# Tuning a nanobody against a DUF488 protein

The target is a protein containing DUF488, a domain of unknown function. Its site is an arginine-rich surface formed by a helical stretch and neighbouring loops.

Target sequence: MVRIKRMYDPPEPGDGRRLLTDRLWPRGMTKEAARIDDWIKELAPSTELRTWFGHDPARWDEFKARYKEELQAKADLLAKLRAEAKKGTITLLFAARDTEHNNAVVLKEMLE

Starting nanobody: EVQLVESGGGLVQAGGSLRLSCVASGITIENDYLAWYRQPPGNERDWVATIDDDDTYYADSVKGRFTVSRDNAKNTLYLQMNSLEPEDTATYYCWDDQEEIWGQGTLVTVSS

The predicted pose of the binder on its target:
């Protein structure tokens, strides 16, 4: 099962494996409070794509298409995560305030 | 309170240069995606340049003419703009990705 969750929301037992997929560590969060199991920077969108997008919902469709294209180079890593998601719950963590237009949403689509 | 304040805008003849500054307060700019955007009159806000630690990225329209940099000791982001063209006329905004905030903007007008 694949879930997505804001990293600033409290960890819960139902989260399973907690995976940060942002490139930057969320400001003001300690590692003790975050309780992440892995920080997979390789799955984050490129810096150029991320800042071009700028959290702008009007750019969402193009962002998704370009990010999915970047993720094609990460097929082995995505296959590993799909296998984990079949065995249990994984939760993709993100820092963005927009819970509907962020990289974790795209990753969840790719893993399902 | 987190604030970004741009300065350095003004009127310049085509072919001229300007240096924009963005002073941050309430955060440190180190280890962040910092960007410049611009909004031409009557148009939407467009991405211009990004700095991510030592890596810099530019929109095609400004490559080779604009340089983004930062001074962490002064908590300041810069945009050096050379070989200015009338199409560069816009209000320039600085952007902090983690806080998802804009500055107030500084107007650049390039005359023919």
């Amino acid at each position: 099962m694949v879930r997505i969750k804001r990293m600033y929301d409290p960890p819960e037992p139902g989260d399973g494996r907690r995976l940060l997929t942002d490139r930057l560590w969320p400001r003001g969060m300690t590692k003790e409070a975050a309780r992440i199991d892995d920080w997979i920077k390789e799955l984050a969108p490129s810096t150029e794509l991320r800042t071009w997008f700028g959290h702008d919902p009007a750019r969402w469709d193009e962002f998704k298409a370009r990010y999915k294209e970047e993720l094609q180079a990460k097929a082995d890593l995505l296959a590993k995560l799909r296998a984990e998601a079949k065995k249990g719950t994984i939760t993709l963590l993100f820092a963005a305030r927009d819970t509907e237009h962020n990289n974790a949403v795209v990753l969840k689509e790719m893993l399902e | 309170e987190v604030q970004l304040v741009e300065s350095g805008g003004g009127l310049v003849q085509a072919g001229g240069s300007l240096r924009l500054s963005c002073v941050a307060s309430g955060i440190t700019i180190e280890n962040d995606y910092l960007a410049w955007y611009r909004q031409p009159p009557g148009n939407e806000r467009d991405w211009v340049a990004t700095i991510d630690d030592d890596d810099t990225y530019y929109a095609d329209s400004v490559k080779g003419r604009f340089t983004v940099s930062r001074d962490n000791a002064k908590n300041t982001l810069y945009l050096q703009m050379n070989s200015l063209e009338p199409e560069d006329t816009a209000t320039y905004y600085c952007w902090d990705d983690q806080e998802e905030i804009w500055g107030q903007g500084t107007l650049v007008t390039v005359s023919s």

Numbering is sequential along each chain, not by an antibody scheme. Every structure and effect described comes from a model's prediction of the interface, not from measurement. Each candidate adds nanobody substitutions to the incumbent, the best design so far.

## Around target Arg50 and Thr51

The first candidate is I27D+T50I. Nanobody Ile27, in CDR1, rests against target Arg27, while Thr50, in CDR2, hydrogen-bonds to target Thr51. The pair scores below the starting design. The model cannot place it reliably, so no contacts explain the loss.

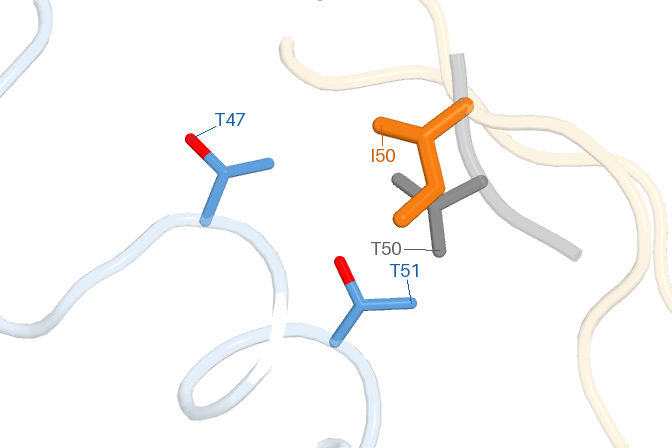
T50I beside target Thr47 and Thr51, with the old side chain gray, the new one orange and target residues blue. Each close-up shows one of several predicted models, with close polar atoms joined by dashes; the discussion ignores those that don't recur across predictions.

T50I+D97E couples the same isoleucine with a longer acid in CDR3, where nanobody Asp97 forms a salt bridge with target Arg50 and a hydrogen bond with His55. This is predicted to be harmful, and again no dependable pose emerges.

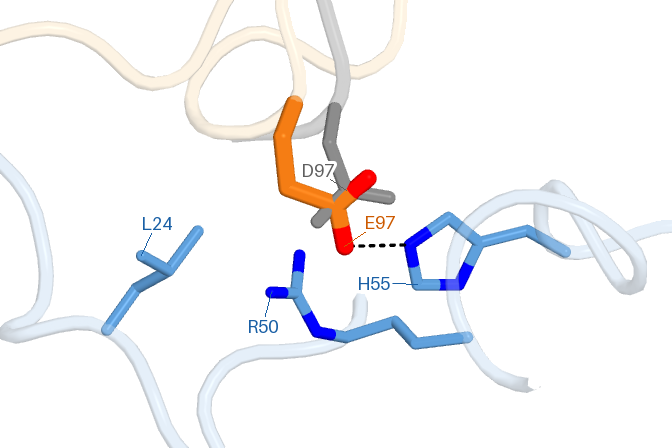
D97E with target Leu24, Arg50 and His55.

D52E+D97E lengthens two acids. Nanobody Asp52, in CDR2, pairs with target Arg23 and hydrogen-bonds to Thr47. The candidate is less likely to bind, by the model, and its placement is uncertain. The charges are unchanged, so fit may be the issue.

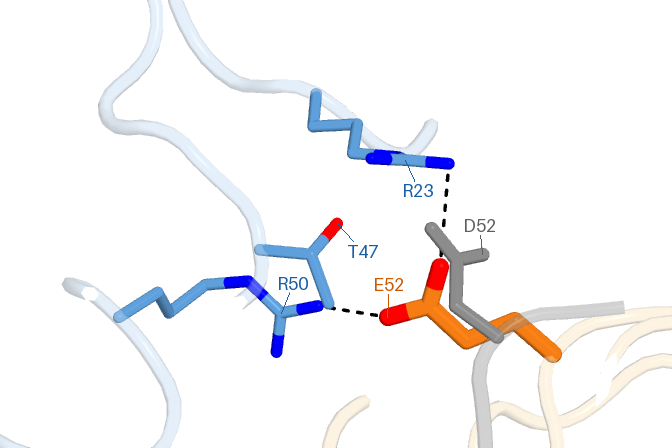
D52E with target Arg23, Thr47 and Arg50.

Y33L+T50H replaces nanobody Thr50 and the CDR1 ring of Tyr33, which lies against target Arg23, Leu24, Thr47, Arg50 and Thr51. The change is predicted to be damaging. Without a trustworthy complex, neither substitution can be singled out.

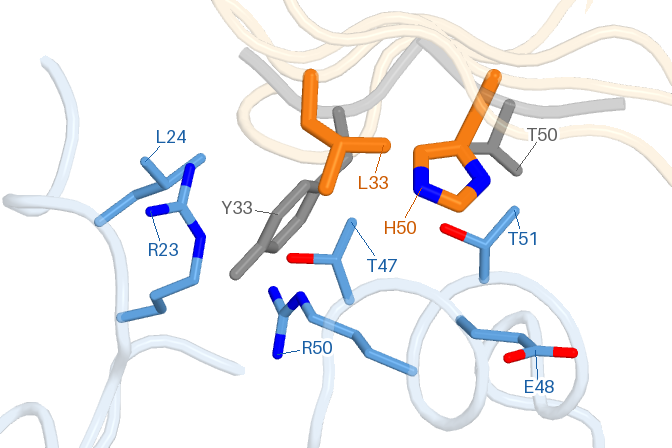
Y33L+T50H amid target Arg23, Leu24, Thr47, Glu48, Arg50 and Thr51.

Y33M+D97Q swaps that ring for a flexible chain and neutralizes the acid facing target Arg50. It scores below the incumbent, with no settled pose. Glutamine cannot form a salt bridge, which may contribute.

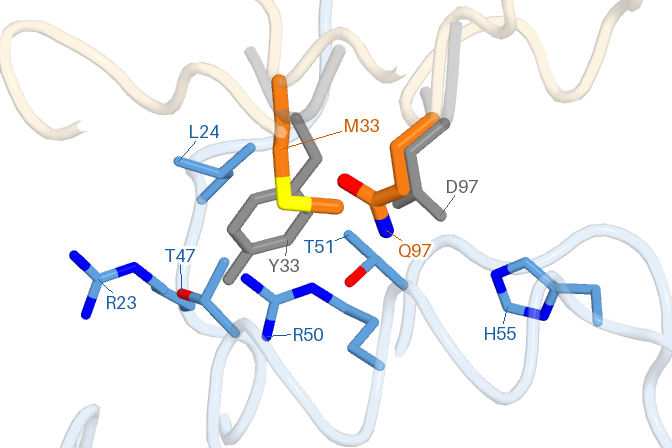
Y33M+D97Q amid target Arg23, Leu24, Thr47, Arg50, Thr51 and His55.

N31V+T50L puts hydrophobic side chains at nanobody Asn31, a CDR1 residue that only grazes target Leu24, and at Thr50, the partner of target Thr51. The prediction is deleterious, and the docking is too uncertain to show why.

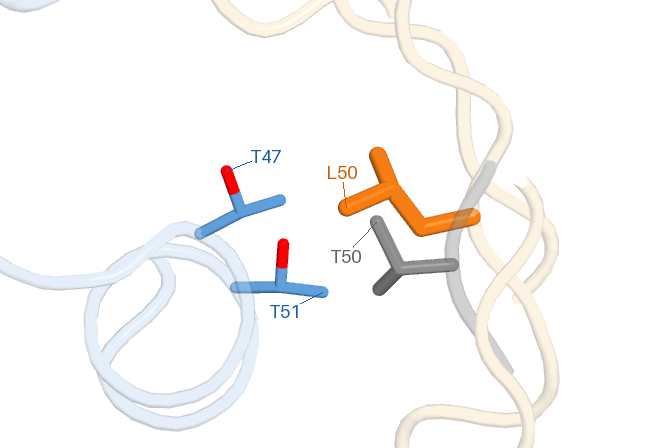
T50L beside target Thr47 and Thr51.

## Target Arg23 and the adjoining helix

D52S+E100L removes two nanobody acids: Asp52, paired with target Arg23, and CDR3's Glu100, which touches target His55 and Arg97 and hydrogen-bonds to the latter's backbone. The model rates binding less likely and finds no clear pose. Losing negative charge plausibly suits this basic site poorly.

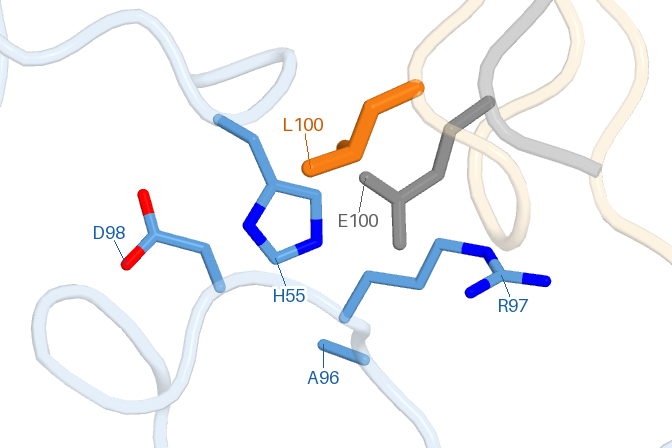
E100L near target His55, Ala96, Arg97 and Asp98.

Y33A+D52E strips away the broadly contacting tyrosine ring and extends the acid facing target Arg23. The combination is predicted to be beneficial and becomes the incumbent. Nanobody Ala33 only brushes target Leu24 and Arg50, but Glu52 now bridges both Arg23 and Arg50, rests on Leu24 and keeps the hydrogen bond to Thr47. Since D52E fared worse in a candidate retaining Tyr33, removing the ring may give glutamate room, though neither substitution is tested alone.

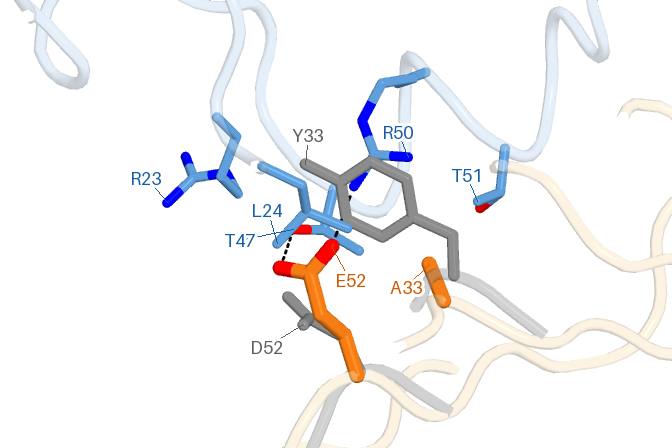
Y33A+D52E with target Arg23, Leu24, Thr47, Arg50 and Thr51.

N31G+T50I removes the side chain grazing target Leu24 and gives up the hydroxyl bonded to target Thr51. It scores above the incumbent, and both substitutions are kept. Nanobody Gly31 has no lasting contact, while Ile50 packs against target Thr47 and Thr51. In CDR3, Asp97 gains contact with target Leu24, and Gln98 with target Arg27. Isoleucine can cover threonine methyl groups, and its earlier losses both came with Tyr33 present, so its value may depend on its neighbours.

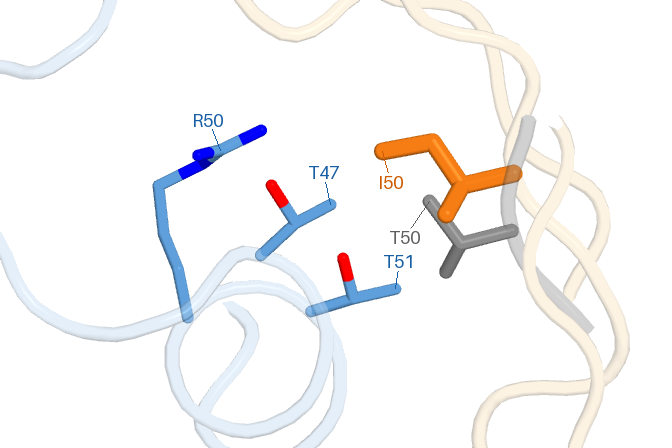
T50I with target Thr47, Arg50 and Thr51.

I50T+E52D restores the original CDR2 residues, replacing the isoleucine on the two target threonines and the glutamate spanning two arginines. This is predicted to be very damaging. Nanobody Thr50 regains its hydrogen bond, but Asp52 reaches only target Arg23 of that arginine pair, and Asp97 loses target Leu24 and its bond to His55. A new bond from Gln98 to the target Trp25 backbone does not compensate. Ala33 thus appears insufficient without the larger CDR2 side chains.

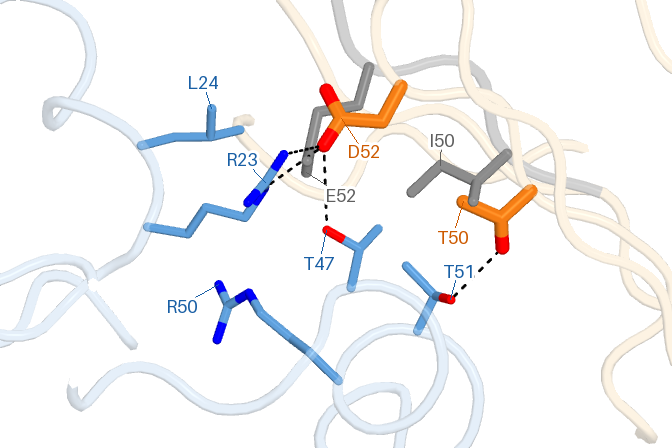
I50T+E52D with target Arg23, Leu24, Thr47, Arg50 and Thr51.

I50H+E99W brings rings to nanobody Ile50, on the target threonines, and to CDR3's Glu99, which pairs with target Arg27 and bonds through its backbone to target Arg97. It scores far below the incumbent and cannot be docked with confidence. Added bulk or the lost charge could be responsible.

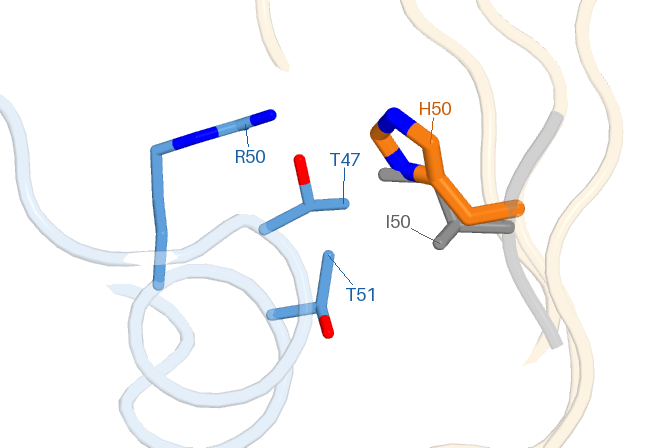
I50H beside target Thr47, Arg50 and Thr51.

## Around target Arg27, His55 and Arg97

D32K+E100D reverses the charge of CDR1's Asp32, a salt-bridge partner of target Arg27, and shortens the glutamate bonded to the target Arg97 backbone. The predicted effect is strongly deleterious. Nanobody Lys32 merely lies against Arg27, and Asp100 touches target His55 instead of Arg97. CDR3 gains contacts with target Gly54, His55 and Trp25 but loses packing on Leu24 and Arg27. Like-charge repulsion and shorter reach are both plausible causes.

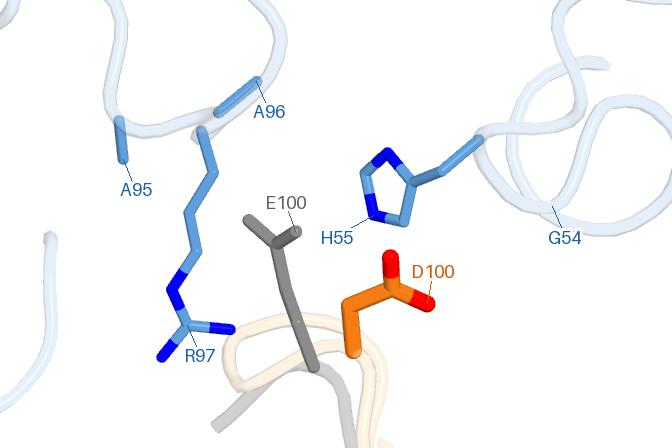
E100D near target Gly54, His55, Ala95, Ala96 and Arg97.

I27D+D97E changes nanobody Ile27, which by now has no persistent contact, and Asp97, which meets target Leu24, Arg50 and His55. The pair is predicted to be advantageous and is carried forward. Asp27 adds a salt bridge to target Arg27, while Glu97 keeps the same partners. The new charge pair is the visible gain, though credit cannot be divided. Both substitutions appeared in losing candidates built on the starting design, suggesting that context matters.

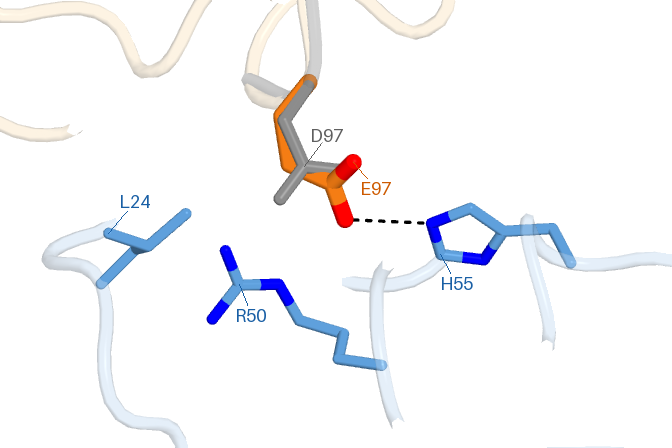
D97E with target Leu24, Arg50 and His55.

Y57W+E97S enlarges CDR2's Tyr57, which lies on target Thr47 and Glu48, and trims the glutamate paired with target Arg50. By the model, binding is much less likely, and no reliable pose remains. Serine cannot keep the salt bridge, and tryptophan may crowd the helix.

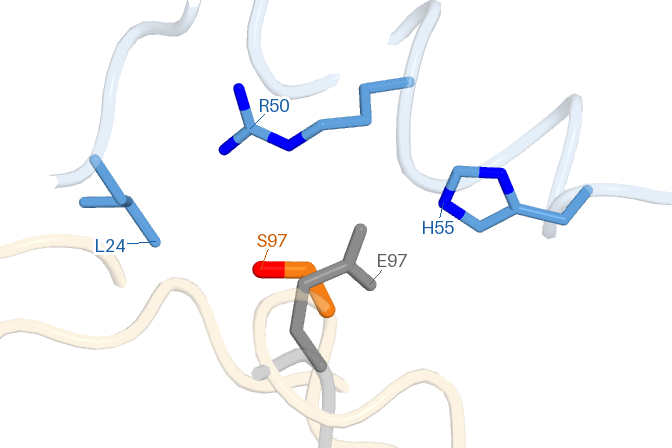
E97S with target Leu24, Arg50 and His55.

I50E+E100Y puts a charge where nanobody Ile50 packs against target Thr51, and a ring where Glu100 meets target Arg97. The pair is predicted to be very harmful. Its placement is unresolved, but burying a carboxylate at position 50 could be costly.

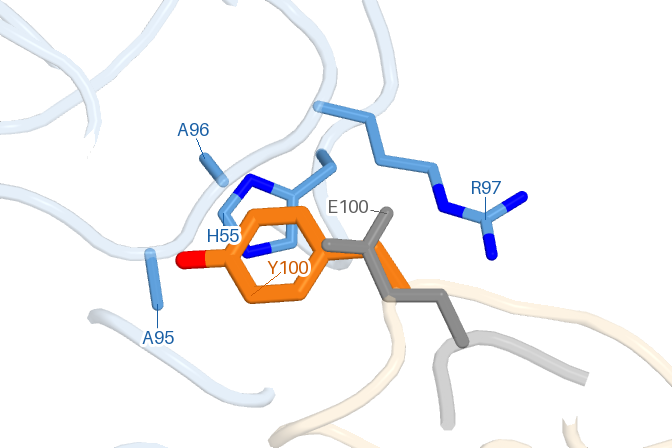
E100Y near target His55, Ala95, Ala96 and Arg97.

E97D+Q98E shortens the acid facing target Arg50 and charges nanobody Gln98, which rests on target Leu24 and Arg27. It scores well below the incumbent. Asp97 keeps its polar bonds but leaves Leu24, as does Ala33, while Glu98 loses Arg27 instead of pairing with it. Reduced packing may explain the drop; extra negative charge alone is evidently not enough.

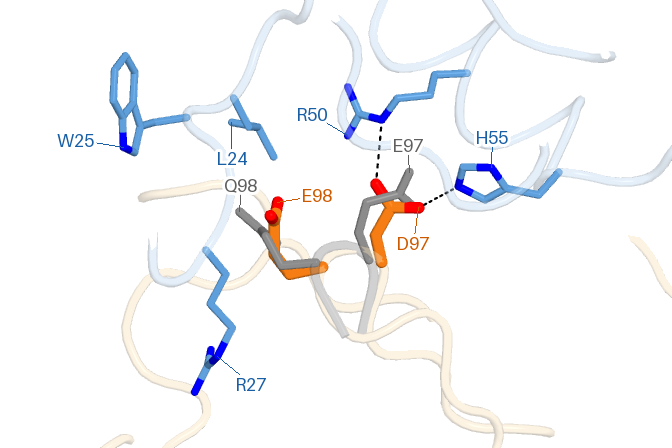
E97D+Q98E with target Leu24, Trp25, Arg27, Arg50 and His55.

## The whole interface

The best design carries I27D+N31G+Y33A+T50I+D52E+D97E. It scores far above the start and has a confidently predicted interface.

Final nanobody: EVQLVESGGGLVQAGGSLRLSCVASGDTIEGDALAWYRQPPGNERDWVAIIEDDDTYYADSVKGRFTVSRDNAKNTLYLQMNSLEPEDTATYYCWDEQEEIWGQGTLVTVSS

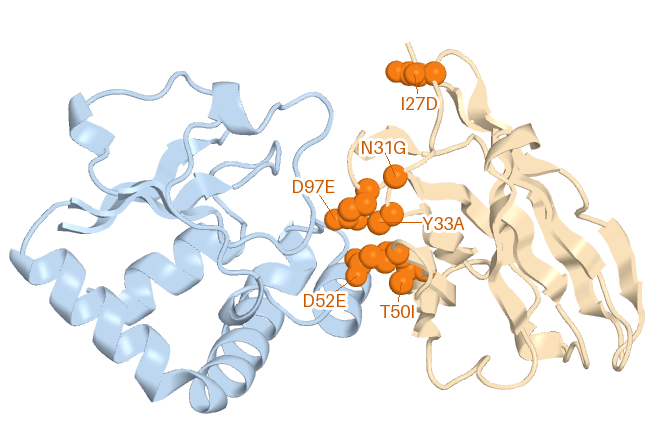
The final complex, with the target pale blue, the nanobody pale orange and side chains that differ from the start as orange spheres.

The predictions favor acids that reach the target's arginines. Nanobody Glu52 spans target Arg23 and Arg50, Glu97 meets Arg50 and His55, and both cover Leu24. Nanobody Asp27, Asp32 and Glu99 surround target Arg27, while Glu100 reaches the target Arg97 backbone. In the unchanged framework, Glu44 and Asp46 pair with target Arg59.

Along the helix, the model prefers a small nanobody residue at 33 together with hydrophobic Ile50, supported by the rings of Trp47 and Tyr57. Gly31 and neutral Gln98 accompany this arrangement.

The predictions argue against shortening or neutralizing the acids at nanobody positions 52, 97 and 100, placing a positive charge at 32, or putting histidine or glutamate at 50. All of these were tested in pairs, so the preferences apply to combinations more securely than to single residues.